# Fitting a minibinder to a response regulator

A protein surface that mixes greasy, polar and charged side chains sets a binder an awkward problem: it has to cover the hydrophobic parts without stranding polar groups away from water. The site here, on a response regulator from Gammaproteobacteria, is such a mixture. Its helices present leucine, isoleucine and alanine among threonines and an asparagine, with charged residues close by.

The target sequence, which may be one domain of the protein: MPRVLTIEDDAVTGQEIVAELNSHGLDVDWADNGREGLAKAIAGGYDLITLDRMLPEVDGLTIVTTLRNLKIATPILMISALSDVDERVRGLRAGGDDYLTKPFASDEMAARVEVLLRRKQCAHDADSPAGGRPGAGPHHP

The starting design, a 75-residue helical minibinder: SAEEELEEAKRSFERRIKNLIRLYKAVVEFVSNNESFSEEKKRELKAKLRPIFPNHIKDATDEYRERKREIRRRH

All structures and binding outcomes here come from computation, not measurement. Each mutant is built from and compared with the parent sequence, the best design up to that point. Target residues are labelled as such, and all others belong to the binder.

## The face of helix 1 and its partners on helix 2

Q: How does R22V affect complex formation with the target?

A: Complex formation is predicted to be disfavoured. On helix 1, R22 forms a salt bridge with target E57 while sitting near the like charge of target R35. Valine removes both the attraction and the repulsion and rests against that arginine instead, apparently a poor trade. R22 stays.

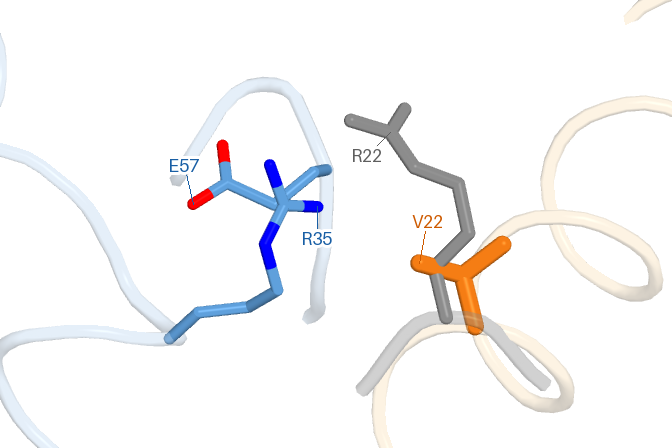
R22V beside target R35 and E57, with the old side chain in gray, the new one in orange and target residues in blue. These views use one predicted model apiece and draw its polar contacts as dashes; some don't hold up in repeat predictions, and the text doesn't count them.

Q: What happens to binding if we go with F30S?

A: Predicted binding improves. F30 on helix 1 lies against target A39 and A43, whereas serine only grazes target A39. Less contact does not explain a gain, though the ring may be an awkward fit there. F30S joins the parent sequence.

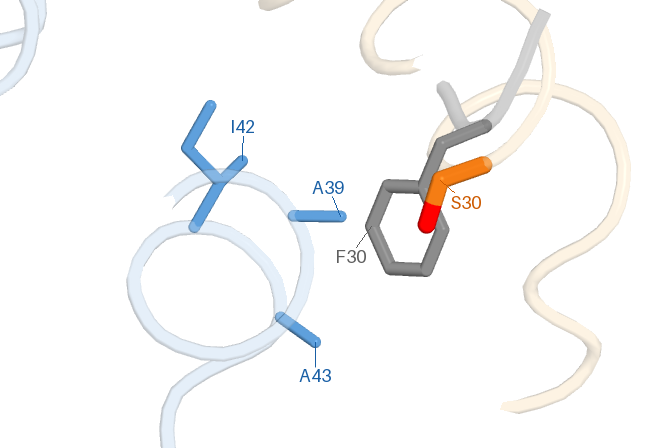
F30S with target A39, I42 and A43.

Q: Good or bad for binding: L23A with L45W?

A: Very bad, the prediction says, and the pair is dropped. L23 on helix 1 nestles against target R35 and L38, while L45 on helix 2 brushes target I42 and L70. The mutant has no reliably modelled position on the target. Alanine may leave a hollow, tryptophan may crowd its neighbours, or both.

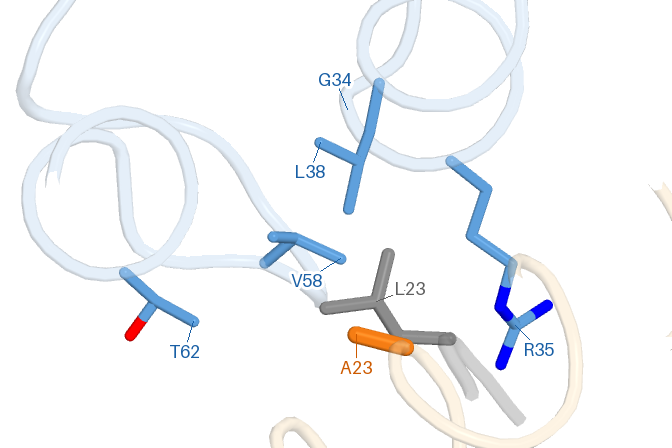
L23A with target G34, R35, L38, V58 and T62.

Q: Give me a call on V27E with H56Q: keep, cut or indifferent?

A: Cut; computed binding worsens sharply, and the binder's placement becomes uncertain. In the parent sequence, V27 on helix 1 meets target L38, and H56 on helix 2 leans on target T62 and hydrogen bonds to target T66. A charge beside leucine could be costly, and glutamine may not reproduce the ring's fit, but the effects cannot be separated.

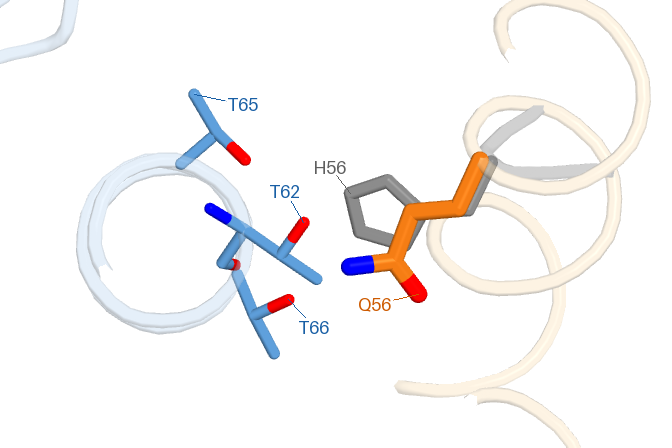
H56Q, overlaid on the parent's pose, with target T62, T65 and T66.

## In and around the contact face

Q: What is the forecast for complex formation with K25N?

A: Complex formation is predicted to be favoured. Neither lysine nor asparagine holds a lasting contact with the target from this helix 1 position, so the contacts offer no explanation. K25N is carried forward alongside F30S.

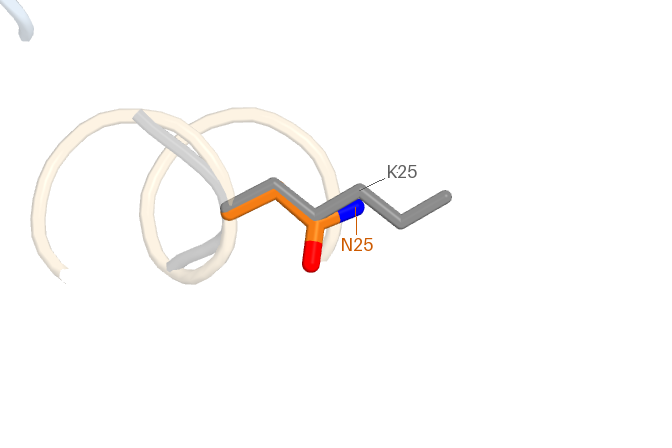
K25N, with no target residue near enough to draw.

Q: What does T61G do to binding?

A: Nothing much; predicted binding is roughly unchanged, and T61 stays. This helix 2 position makes no consistent contact with either residue in place. Elsewhere, R22 loses both its salt bridge to target E57 and its proximity to target R35, changes that might offset each other.

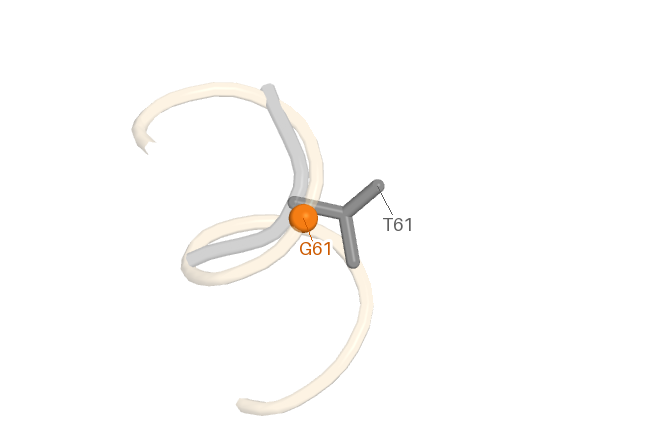
T61G, with no target residue within drawing range.

Q: Is A26G with E63D good or bad for binding?

A: Bad, by a wide predicted margin, so the mutant is set aside. A26 on helix 1 presses its methyl group against target R35, which glycine hardly reaches. On helix 2, shortening E63 removes a faint contact with target R90. Glycine may also loosen helix 1, but this pair alone cannot assign the blame.

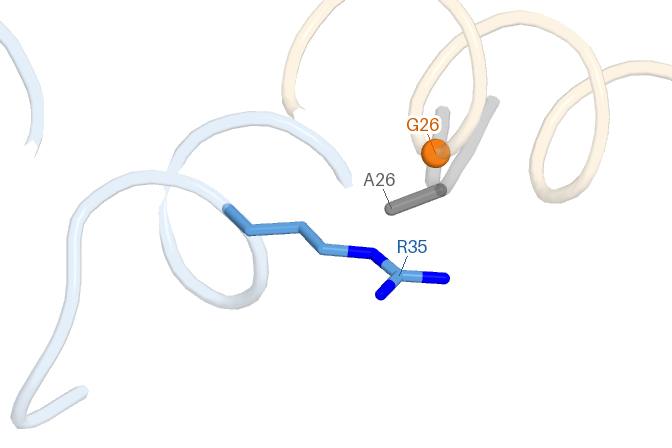
A26G beside target R35.

Q: Keep, cut or indifferent: E44D?

A: Indifferent; modelled binding is flat, and E44 remains. The substitution preserves the negative charge at a helix 2 position that has no stable contact with the target before or after.

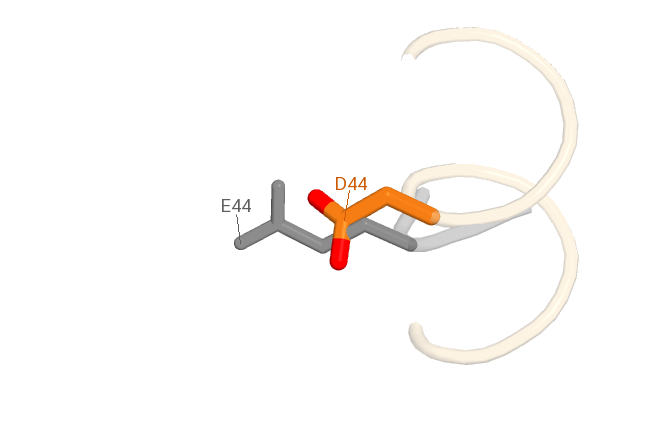
E44D, with no target residue close enough to show.

Q: How does complex formation respond to I57L?

A: It is predicted to be disfavoured, so I57 stays. Neither isomer steadily engages the target from helix 2. R22 loses its bridge to target E57 and its closeness to target R35, but the same happens with T61G at no evident cost, leaving this result unexplained.

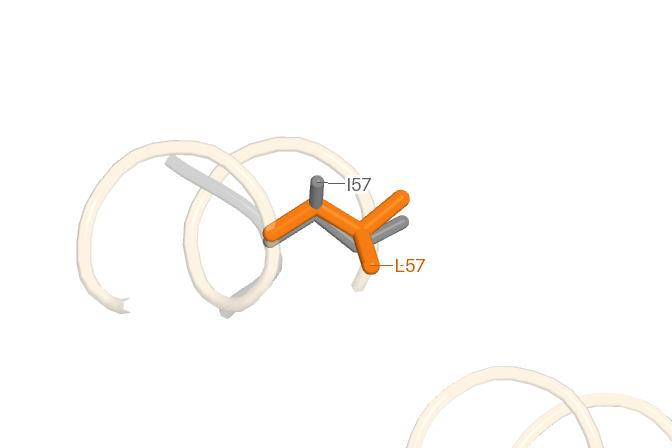
I57L, with no target residue near enough to appear.

Q: What happens to binding with L23Y and E63D together?

A: Binding is predicted to get much weaker, and the parent sequence stands. Tyrosine keeps leucine's contact with target L38 but leaves target R35 for target V58 and T62. D63 again loses the light touch on target R90. The larger ring may fit poorly, although its effect is not isolated.

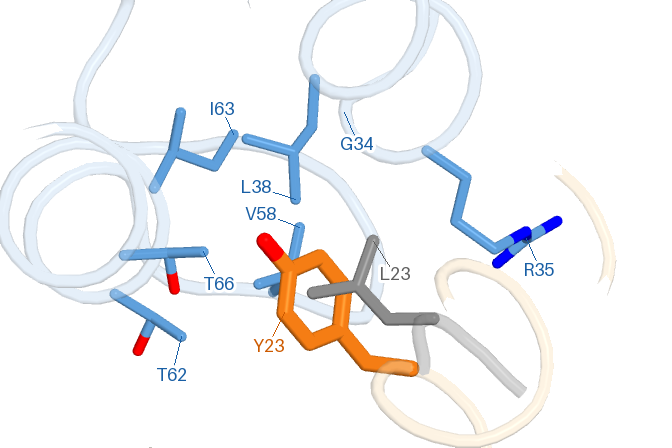
L23Y among target G34, R35, L38, V58, T62, I63 and T66.

Q: Good or bad for binding: A2M?

A: Neither, according to the prediction. At the start of helix 1, alanine and methionine both lack a persistent target contact, so the longer side chain seems to have nothing to add. A2 is retained.

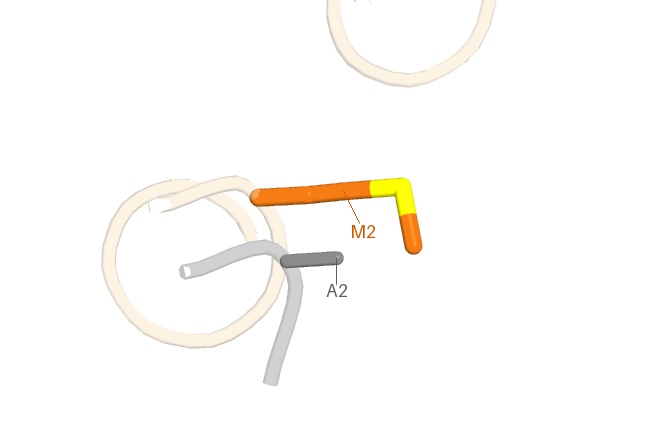
A2M, with no target residue close enough to draw.

Q: What is the call on L23R with F53V: keep, cut or indifferent?

A: Cut; expected binding falls steeply, and no dependable bound arrangement emerges. Arginine puts a positive charge where leucine lies against target R35 and L38, which could bring repulsion and a cost for shedding water. F53 on helix 2 only skims target T66, but shrinking it may contribute too.

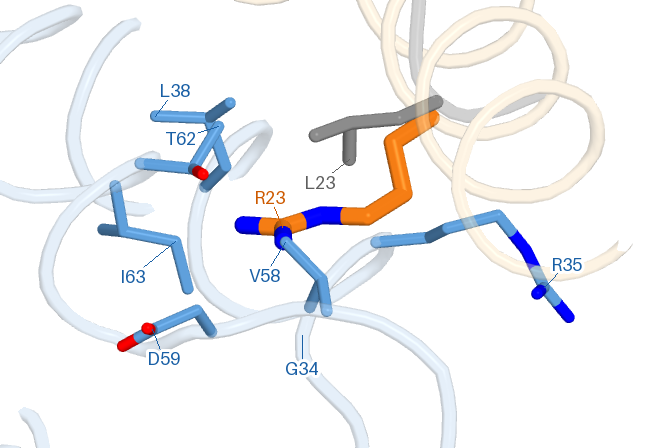
L23R, overlaid on the parent's pose, with target residues including R35, L38, V58 and T62.

## Along helix 2

Q: What do P51V and E63D together mean for complex formation?

A: It is predicted to be favoured, and both enter the parent sequence. The contacts do not show why: position 51 has no regular target partner either way, D63 gives up the slight contact with target R90, and R22 loses its bridge to target E57. Replacing proline restores a backbone NH and may steady helix 2, though neither substitution is tested alone. Since E63D is tolerated here, A26G and L23Y become the likelier culprits in its earlier pairings.

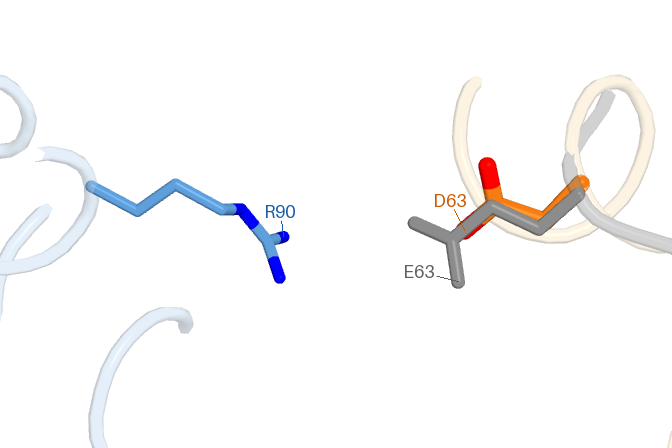
E63D beside target R90.

Q: Where does I52F take binding?

A: Predicted binding gets weaker, so I52 stays. Isoleucine spans target T66, N69 and L70, and phenylalanine loses the last of these. New packing of R22 against target R35 and of L45 against target L70 does not make up the difference. A compact, branched side chain may follow this surface better than a flat ring.

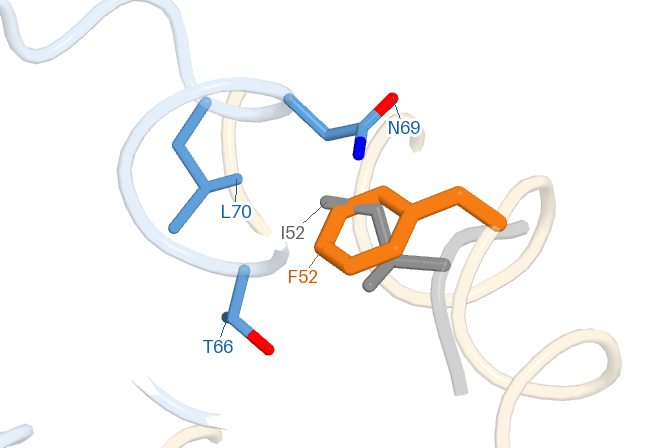
I52F with target T66, N69 and L70.

Q: Is F53Y good or bad for binding?

A: Bad, with a large computed loss, and F53 is kept. Phenylalanine lightly contacts target L38 and T66, while tyrosine retains only the touch on target L38. So small a shift hardly accounts for the result. Perhaps the added hydroxyl lands in a tight space without a hydrogen-bond partner.

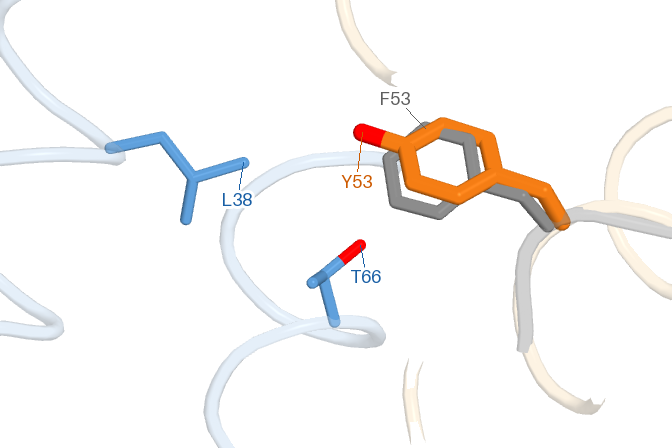
F53Y with target L38 and T66.

Q: Give me a call on L45I: keep, cut or indifferent?

A: Indifferent; predicted binding holds level, and L45 remains. Isoleucine exchanges glancing contacts with target I42 and L70 for firmer packing on target I42 alone, seemingly an even trade between side chains of the same size.

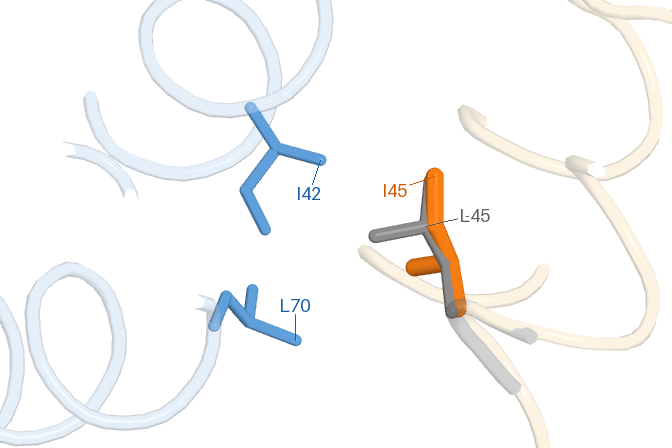
L45I with target I42 and L70.

## The target's E57 loop and T66 helix

Q: What is the outlook for complex formation with N19T and I52L?

A: It is predicted to be strongly disfavoured, and neither is adopted. On helix 1, threonine preserves N19's packing and backbone hydrogen bond with target E57 and adds target V58, while S30 settles against target A39. Leucine at 52 holds target T66 and N69 but, like phenylalanine, loses target L70. That shared loss is suggestive, although N19T could also be responsible.

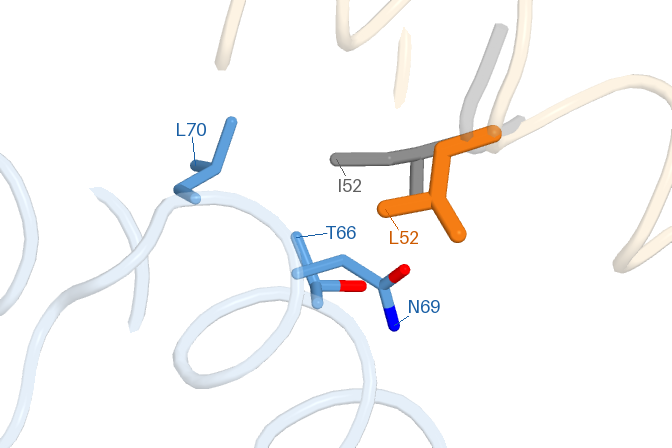
I52L with target T66, N69 and L70.

Q: What happens to binding if we go with N19F?

A: Modelled binding gets weaker, so N19 stays. Phenylalanine spreads across target R35, E57 and V58, but its side chain cannot make asparagine's hydrogen bond to the backbone of target E57. Broader contact appears not to repay the loss of that polar link.

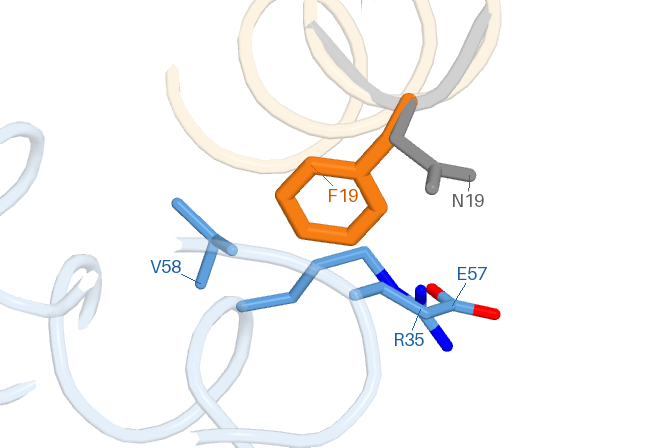
N19F with target R35, E57 and V58.

Q: Good or bad for binding: N19G with L49Y?

A: Very bad in the prediction, and both are discarded. Glycine loses the hydrogen bond and scarcely reaches target E57. On helix 2, position 49 switches from target L70 to target T66, which I52 no longer packs against. R22 regains its bridge to target E57 and S30 closes on target A39, without rescuing the mutant. Either substitution could drive the loss.

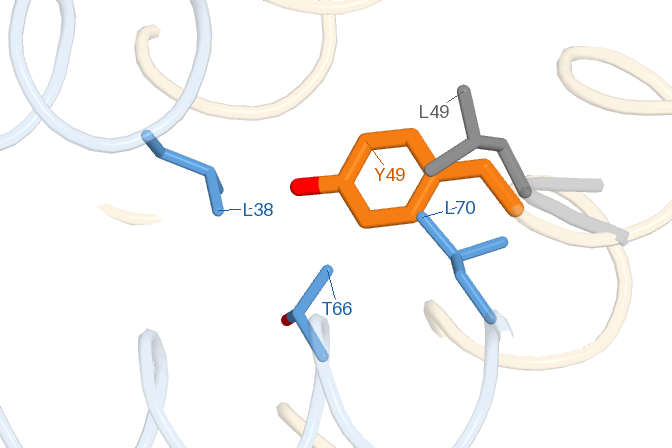
L49Y with target L38, T66 and L70.

## The interface as a whole

The best design carries K25N, F30S, P51V and E63D. It is predicted to bind far better than the start, with a confidently modelled interface.

Its sequence: SAEEELEEAKRSFERRIKNLIRLYNAVVESVSNNESFSEEKKRELKAKLRVIFPNHIKDATDDYRERKREIRRRH

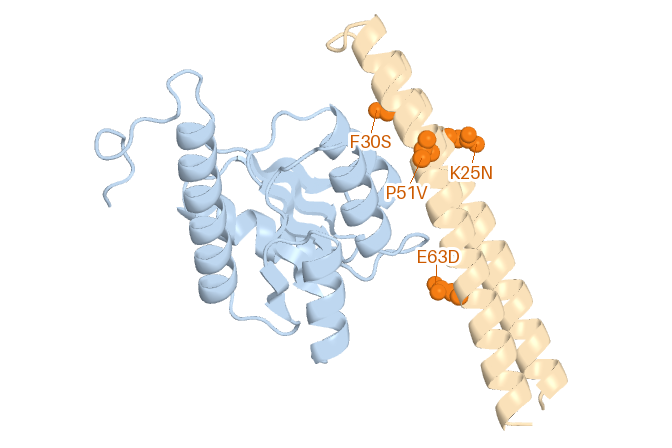
The final complex, with the target in pale blue, the binder in pale orange and side chains that differ from the start as orange spheres.

What does this target want? The predictions favour modestly sized hydrophobic side chains across the contact face. On helix 1, L23 meets target R35, L38 and V58, backed by A26 on target R35 and V27 on target L38. F37 in the loop covers target A43. On helix 2, K48, L49 and I52 gather around target L70, and I52 also reaches target T66 and N69.

They also favour polar side chains where a hydrogen bond is on offer: N19 to the backbone of target E57, and H56 to target T66, with the histidine resting on target T62 and T65. The case for L23, A26, V27, L49 and H56 comes from contacts and paired substitutions, while F37 and K48 are never varied. Arginine does better than valine at 22, yet the best design manages without its salt bridge.

The predicted gains come from outside this core: serine for phenylalanine at 30, asparagine at 25, and V51 together with D63. The predictions argue against phenylalanine at 19 or 52, tyrosine at 53 and leucine at 57. With less certainty about individual blame, they also discourage shrinking, enlarging or charging L23, and placing glycine at 26 or a charge at 27.